# A Nanobody Against a Desulfovibrio Phosphatidylethanolamine-Binding Protein

The target is a phosphatidylethanolamine-binding protein from the bacterium Desulfovibrio; the sequence shown may be a single domain of it. The binder is a nanobody, numbered, like the target, sequentially along its chain.

Target sequence: MRITSTAFAHGDTLPLRHAADGENLSPPLAWEDVPPQAKYLTLICDSALLTDRQTKQAEQAEQMTETDTQDHWLLYNLPATMTGLEEGVAREFDPFPGAGHGLNSCGNASYDGPKPTGKARMCQFTLHALDARVSIKPGATKGQVQRAMEGHILATARLMVRILPR

Starting binder sequence: DVQLVESGGGVVQPGGSLRLSCVASGYSISFYSMGWYRQAPGKEREKVAHIGILGSTDYADSAKGRFTISRDESKNTVYLQMNSLRPEDTAAYYCRALDLFTKVRYWGQGTLVTVSS

Here is the predicted structure of the unmutated complex.
């Protein structure tokens, strides 16, 4: 399974159009080689600070120390027959039939892009192919969606992009 | 998921040098905190060296001044240059990738280093 964007390549800097201090539009995404037994897809966009302190904390923390992460987009129960998303997904709890937005770190059921600060961030778009529905109404948190996915993930793909100070 | 394969282990005399390589596949090492660990027979696995996503390095006291961790993103490879080797450096050496987001640790299968006369 592979996920791409026409707006940027893996490892690029996120275009201003998709950043919170720019147009704040969800990027166009495309994916392929979804497992044939998959029924639903979950898409998660989150970011983490890139500092020496943050990296050292993560290396020392077994599984109990939180990193400085932010959730930008949660979209779950997409039909596994979908092959991508166009730019600018509607800022609604239910942007597609049967699919729903979860809450990002701003408390919105939508995409809210990363904002460059004085420090670099790494942003990832993660696509999970599932054999079961996430049985949670729109408005779930990342933690709730991740717990509901446990034991049901058939494949995972990631697209990574940098958020550099400007 | 990232997959890691170590190489460059072998038998060397005390005071000798070895360079270990860790070739990654699946994802770019530029998105992981990479490290080397070792385990001697009957001992627990211990940190040797880390290299962070931004390139900062951190060494165990036993490795400082003798070992150098580095990476080559174009080859998707992490290195451990080991100089002034001692019998107590005899161990299986493991490469590790740390996912900053999930905290999941990915391990290679190891390469054996033996320092003996």
């Amino acid at each position: 399974m592979r996920i791409t964007s026409t707006a940027f390549a893996h490892g690029d800097t996120l275009p201003l159009r998709h950043a919170a201090d720019g147009e704040n539009l969800s990027p166009p995404l495309a994916w392929e080689d979804v497992p044939p037994q998959a029924k639903y897809l979950t898409l998660i966009c989150d970011s983490a600070l890139l500092t020496d302190r943050q990296t050292k904390q993560a290396e020392q923390a077994e599984q109990m120390t939180e990193t400085d992460t932010q959730d930008h987009w949660l979209l779950y129960n997409l039909p596994a027959t979908m092959t991508g998303l166009e730019e600018g997904v509607a800022r609604e709890f239910d942007p597609f039939p049967g699919a729903g937005h979860g809450l990002n770190s701003c408390g919105n059921a939508s995409y809210d892009g990363p904002k460059p600060t004085g420090k670099a961030r790494m942003c990832q778009f993660t696509l999970h192919a599932l054999d079961a529905r996430v049985s949670i109404k729109p408005g779930a948190t990342k933690g709730q969606v991740q717990r509901a996915m446990e034991g049901h993930i058939l494949a995972t793909a990631r697209l990574m992009v940098r958020i550099l100070p400007r | 998921d990232v997959q890691l394969v170590e190489s460059g282990g072998g038998v060397v005399q005390p005071g000798g040098s070895l360079r270990l390589s860790c070739v990654a596949s699946g994802y770019s090492i530029s998105f992981y905190s990479m490290g080397w660990y070792r385990q001697a027979p009957g001992k627990e696995r211990e940190k040797v060296a880390h290299i962070g996503i931004l390139g900062s390095t951190d060494y165990a006291d036993s490795a400082k001044g003798r070992f150098t961790i580095s990476r080559d993103e174009s080859k998707n490879t992490v290195y451990l240059q080991m100089n002034s080797l001692r019998p107590e450096d005899t161990a299986a050496y493991y490469c590790r990738a740390l996912d900053l987001f999930t905290k999941v640790r990915y391990w290679g299968q190891g390469t054996l280093v033996t320092v003996s006369s």

Every structure and every binding outcome below was computed by a structure prediction model; nothing was measured in an assay.

The target's site is mostly strand surface, with a greasy centre (Ala48, Leu50, Met122, Met160) and charged residues around it, among them Glu59 and Arg158. In the starting model, the binder's Phe101 (CDR3) covered the strand from Asp46 to Ala48, its Asp99 (CDR3) formed a salt bridge with the target's Arg158, and its Ser33, His50 and Arg105 gathered around the target's Glu59.

## Round 1: Gly52Glu/Leu98Ile

Gly52Glu/Leu98Ile was evaluated for its effect on binding to the target, and the computed call was neutral. The best design so far stayed as it was. In CDR2, Gly52 had touched nothing, and Glu52 only grazed the target's Asp52, where two acids would be expected to repel. In CDR3, Ile98 lost Leu98's contact with the target's Glu59, while the binder's Leu100 gained one with Met122.

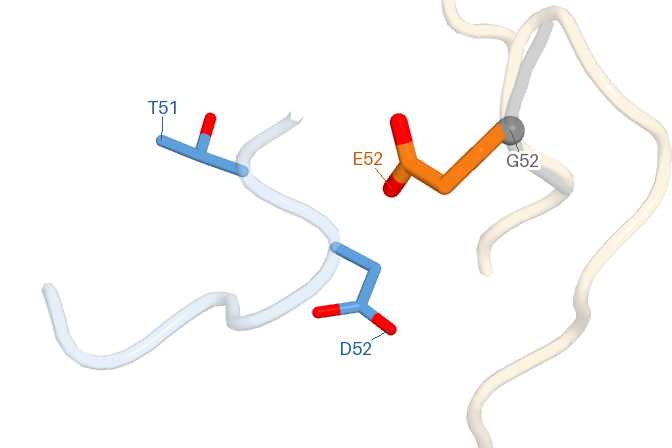
Gly52Glu near the target's Thr51 and Asp52, with the old side chain in gray, the new one in orange and the target's residues in blue. These views use one predicted model apiece and draw its polar contacts as dashes; a bond that most other predictions lack is treated as absent in the text.

## Round 2: Phe31Val/Lys103Arg

Once Phe31Val/Lys103Arg was introduced, the predicted interaction between binder and target strengthened, and this became the best design so far. Val31 (CDR1) kept Phe31's contacts with the target's His10 and Met160 and added Met122. Arg103 (CDR3) rested on Ala58 and Met64, where Lys103 had brushed Glu62, Glu66 and Thr67. The pose also shifted, and the binder's Glu73 gained a salt bridge with the target's Arg162. The smaller valine possibly allowed a closer fit, but the two substitutions were not separated.

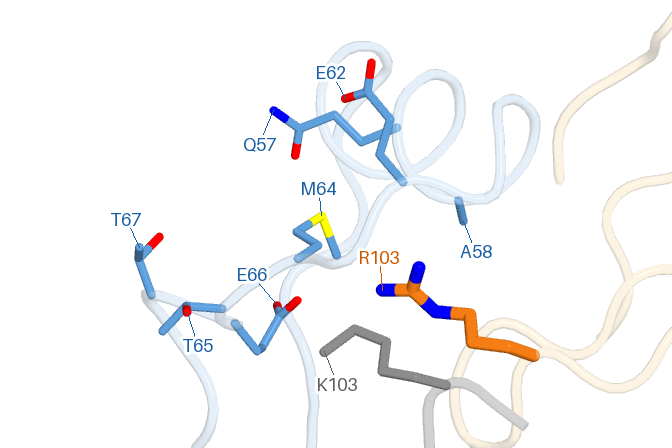
Lys103Arg beside the target's Ala58, Glu62, Met64 and Glu66.

## Round 3: Leu98Asp/Thr102Gln

Leu98Asp/Thr102Gln seemed to diminish predicted affinity, and by a wide margin, so the best design so far was kept. Leu98 had rested against the target's Ala58 and Glu59, and Thr102, also in CDR3, had only brushed Arg158. With both replaced, the model could not place the binder reliably, so there are no new contacts to read. An acid at 98 would probably be repelled by Glu59.

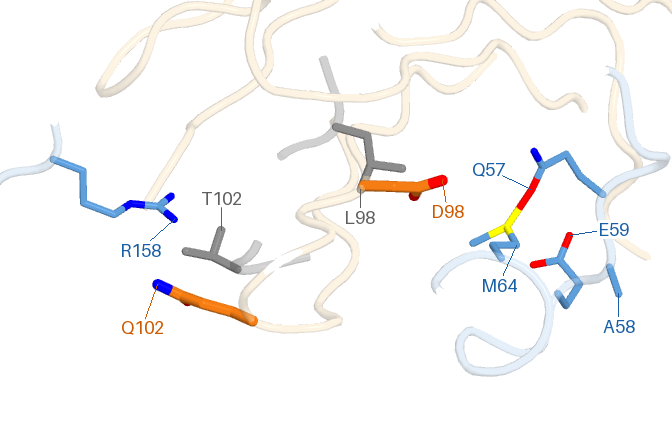
Leu98Asp/Thr102Gln near the target's Ala58, Glu59 and Arg158.

## Round 4: Tyr27Asp/Leu100Ile

Provided Tyr27Asp/Leu100Ile was present, the binder's hold on the target was predicted to tighten greatly, and this became the best design so far. In CDR1, Tyr27 had lain against the target's His10; Asp27 hydrogen-bonded to it instead. In CDR3, Leu100 had made only glancing contacts, whereas Ile100 sat against Met122 and its backbone hydrogen-bonded to Thr67. A greasy side chain suits Met122, though the gain cannot be divided between the two substitutions.

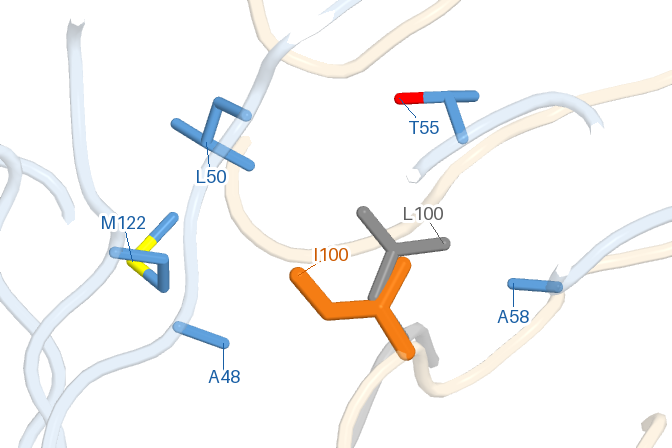
Leu100Ile near the target's Ala48, Leu50 and Met122.

## Round 5: Val31Phe/Leu54Asp/Arg105Asp

As a result of Val31Phe/Leu54Asp/Arg105Asp, predicted affinity decreased sharply, and the best design so far stood. Phe31 swapped the target's Met122 for Arg158, and Asp54 (CDR2) still touched Leu50. Asp105 lost Arg105's hydrogen bonds to the backbone of Ala58 and Glu59. The pose shifted, and the binder's Asp27 left His10 to pair with Arg158. Reversing the charge at 105, close to the acidic Glu59, probably hurt.

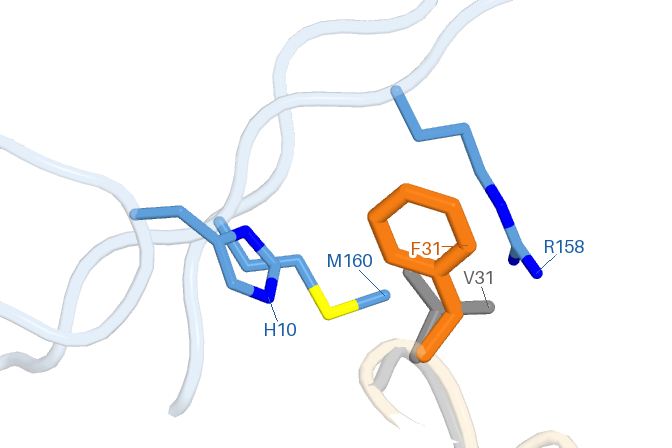
Val31Phe beside the target's His10, Arg158 and Met160.

## Round 6: Asp99Leu/Phe101Ser

With Asp99Leu/Phe101Ser, the binder was predicted to bind the target far less avidly, and the best design so far was retained. Asp99 had formed a salt bridge with the target's Arg158; Leu99 touched Met160 instead. Phe101 had covered Ser47, Ala48, Thr69, Met122, Gln124 and Met160, and Ser101 held none of them. Serine is probably too small and polar to replace that aromatic ring.

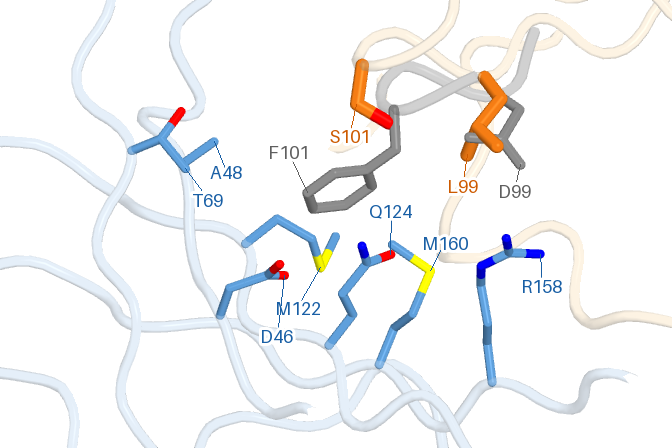
Asp99Leu/Phe101Ser near the target's Ala48, Met122, Arg158 and Met160.

## Round 7: Ser30Gln/His50Tyr/Arg96Leu

Ser30Gln/His50Tyr/Arg96Leu was evaluated for its effect on binding to the target, and the computed call was strongly unfavorable. The best design so far did not change. Gln30 (CDR1) settled on the target's Gly11, and Tyr50 (CDR2) moved from Glu59 to Asp52 and Thr55. Leu96 (CDR3) lost Arg96's salt bridge with Glu59, and the binder's Ser33 and Leu98 let go of Glu59 too. An uncharged leucine cannot pair with that acid, which may explain part of the loss.

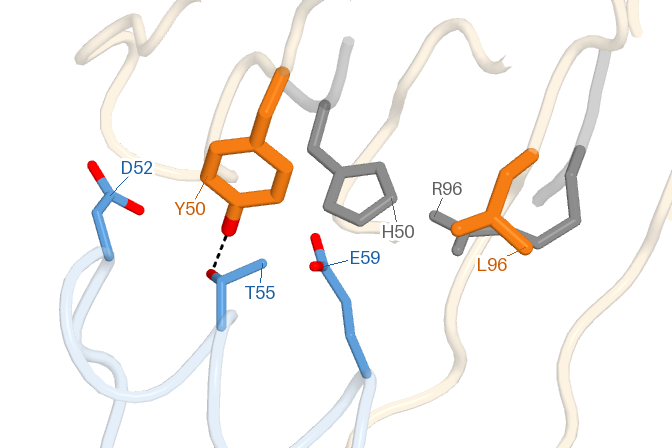
His50Tyr/Arg96Leu around the target's Asp52, Thr55 and Glu59.

## Round 8: Leu98Val/Asp99Glu

Once Leu98Val/Asp99Glu was introduced, the predicted interaction weakened greatly, leaving the best design so far in place. Leu98 had rested on the target's Ala58 and Glu59, and Asp99 had paired with Arg158. The new binder had no dependable modelled position. Glu99 keeps the negative charge but is longer, so size may matter here as well as charge.

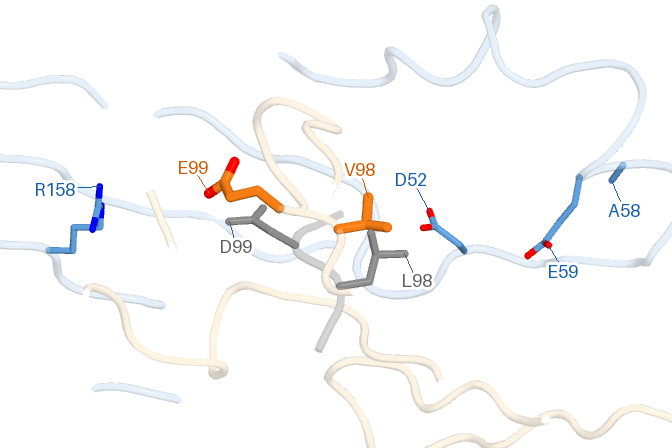
Leu98Val/Asp99Glu near the target's Ala58, Glu59 and Arg158.

## Round 9: Ser28Thr/Ser33Val/Leu54Ser

Ser28Thr/Ser33Val/Leu54Ser seemed to enhance predicted affinity, and it became the best design so far. Thr28 (CDR1) merely grazed the target's His10 and Gly11. Val33 (CDR1) gave up Ser33's hydrogen bond to Glu59 and sat on Leu50, which Leu54 had covered; Ser54 only brushed Ala120 and Leu164. The binder's Ile53 gained Ala120 and a backbone hydrogen bond to Arg162. Greasy valine plausibly suits Leu50, but the three substitutions came together.

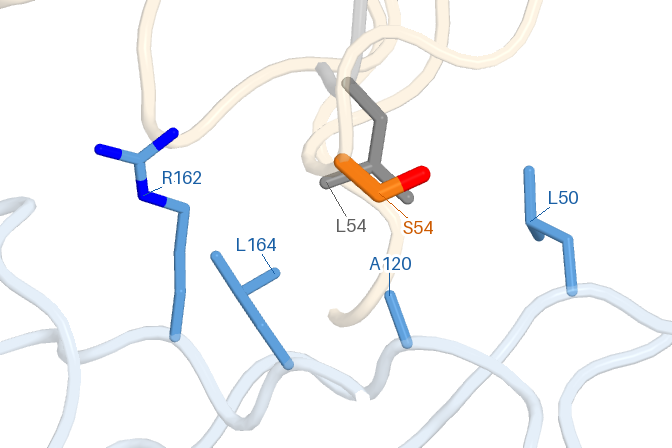
Leu54Ser near the target's Leu50, Ala120 and Leu164.

## Round 10: Val31Phe/Ile100Leu

Provided Val31Phe/Ile100Leu was present, the binder's hold on the target was predicted to loosen badly, and the best design so far was kept. Phe31 lost the target's Met122 and reached Arg158 and Leu159. Leu100 left Ala48, Leu50 and Met122 for Gln54 and Thr67. The pose shifted, and Asp27 again exchanged His10 for Arg158. The bulkier Phe31 may have pushed the loop out of place.

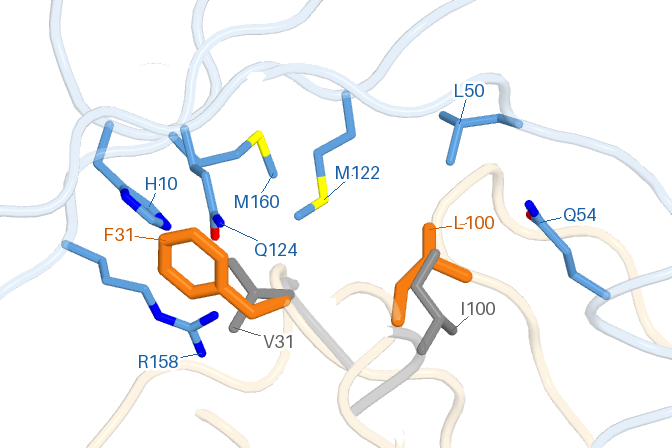
Val31Phe/Ile100Leu near the target's His10, Leu50, Met122 and Arg158.

## Round 11: Thr28Tyr/Ser30Glu

As a result of Thr28Tyr/Ser30Glu, predicted affinity decreased heavily, and the best design so far held its place. Tyr28 settled on the target's His10. Glu30 lost Ser30's hydrogen bond to the backbone of Gly11 and only skimmed Arg162, while the binder's Ile53 lost Ala120 and Arg162. Opposite charges at Glu30 and Arg162 should attract, so charge does not explain the result; the added bulk might.

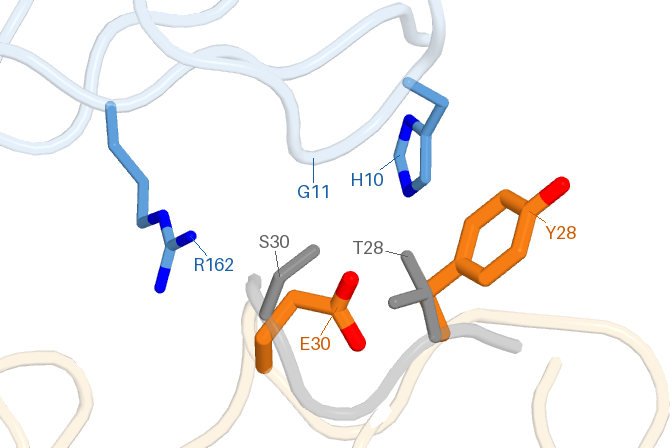
Thr28Tyr/Ser30Glu near the target's His10, Gly11 and Arg162.

## Round 12: Thr28Ser/Arg105Gln

With Thr28Ser/Arg105Gln, the binder was predicted to bind the target much less avidly, and the best design so far remained. Ser28 lost Thr28's faint contacts. Arg105 had formed a salt bridge with the target's Glu62, and Gln105 touched nothing steadily. The pose shifted, moving Asp27 from His10 to Arg158. Neutral glutamine cannot form a salt bridge, a likely contributor.

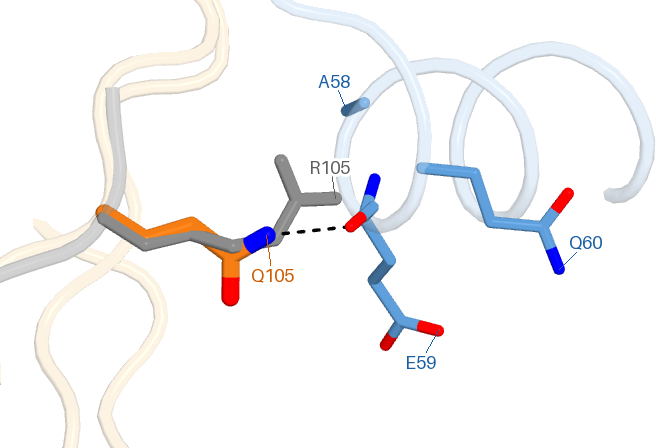
Arg105Gln near the target's Ala58, Glu59 and Gln60.

## Round 13: Val31Trp/Ser54Val

Val31Trp/Ser54Val was evaluated for its effect on binding to the target, and the computed call was clearly unfavorable, by a large margin. The best design so far was unchanged. Trp31 kept the target's His10 and Met160 but exchanged Met122 for Arg158 and Leu159, and Val54 merely brushed Leu50. The pose shifted, and Ile53 lost Ala120. Tryptophan is much larger than valine and may not have fitted the original pose.

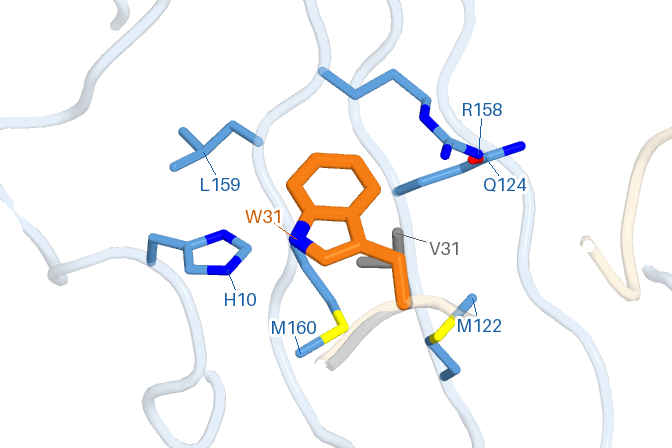
Val31Trp near the target's His10, Met122, Arg158 and Met160.

## Round 14: Ser30Leu/Val31Phe

Once Ser30Leu/Val31Phe was introduced, the predicted interaction weakened substantially, so the best design so far carried on. Phe31 kept all of Val31's contacts and added the target's Gly11. Leu30, however, lost the hydrogen bond to Gly11's backbone and the contact with Arg162, and Ile53 lost Ala120 and Arg162 as the pose shifted. Leucine's side chain cannot hydrogen-bond, which may have cost the binder this edge.

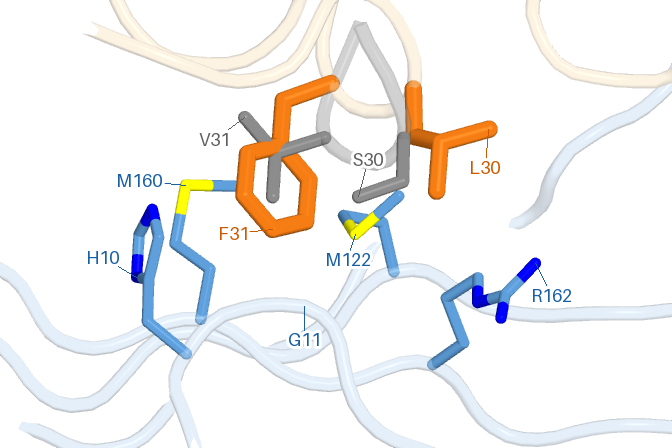
Ser30Leu/Val31Phe near the target's His10, Gly11, Met122 and Arg162.

## Round 15: Thr28Val/Ser54Glu

Thr28Val/Ser54Glu seemed to diminish predicted affinity severely, and the best design so far was not replaced. Val28 had no steady contact. Glu54 reached the target's Gly11 and Arg162, where its charge should have been welcome. Yet the pose shifted, Asp27 left His10 for Arg158, and Val31 left His10 too. The contacts do not show why the shift occurred.

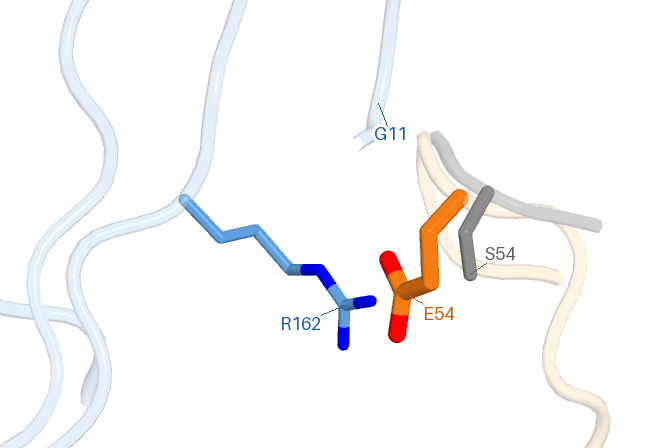
Ser54Glu near the target's Gly11 and Arg162.

## The Final Design

The best design overall was the one from Round 9, predicted to bind far better than the start.

Final binder sequence: DVQLVESGGGVVQPGGSLRLSCVASGDTISVYVMGWYRQAPGKEREKVAHIGISGSTDYADSAKGRFTISRDESKNTVYLQMNSLRPEDTAAYYCRALDIFTRVRYWGQGTLVTVSS

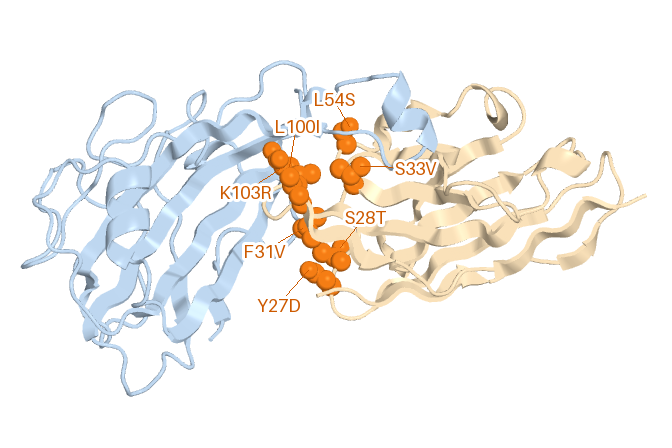
The whole final complex, with the target in pale blue, the binder in pale orange and the side chains that differ from the start as orange spheres.

## What This Target Wants From a Binder

The predictions favor a greasy core flanked by matched charges. Phe101 covers the target's central strands, and Ile100 and Val33 sit on Leu50; position 101 should stay large and aromatic, though its only replacement, serine, came alongside the loss of Asp99. Ile53, never varied, covers Ala120 and Met122.

At 31, compact valine is favored: phenylalanine and tryptophan fell short whenever they replaced it, though always with other substitutions. At 30, small serine is favored over glutamine, glutamate and leucine, with the same caution.

For charge, the predictions favor Asp99 facing Arg158, with neither leucine nor the longer glutamate a good stand-in, and Arg105 facing Glu62, where aspartate and glutamine both accompanied large losses. Arg96 appears worth keeping for Glu59, and Asp27 for His10. At 98, leucine is the safe choice: isoleucine was neutral, while aspartate and valine came with large losses.

Avoid bulk in CDR1 and acids near Glu59 and Glu62. Extra contacts alone are a poor guide, since several weaker designs gained some while their pose slid away.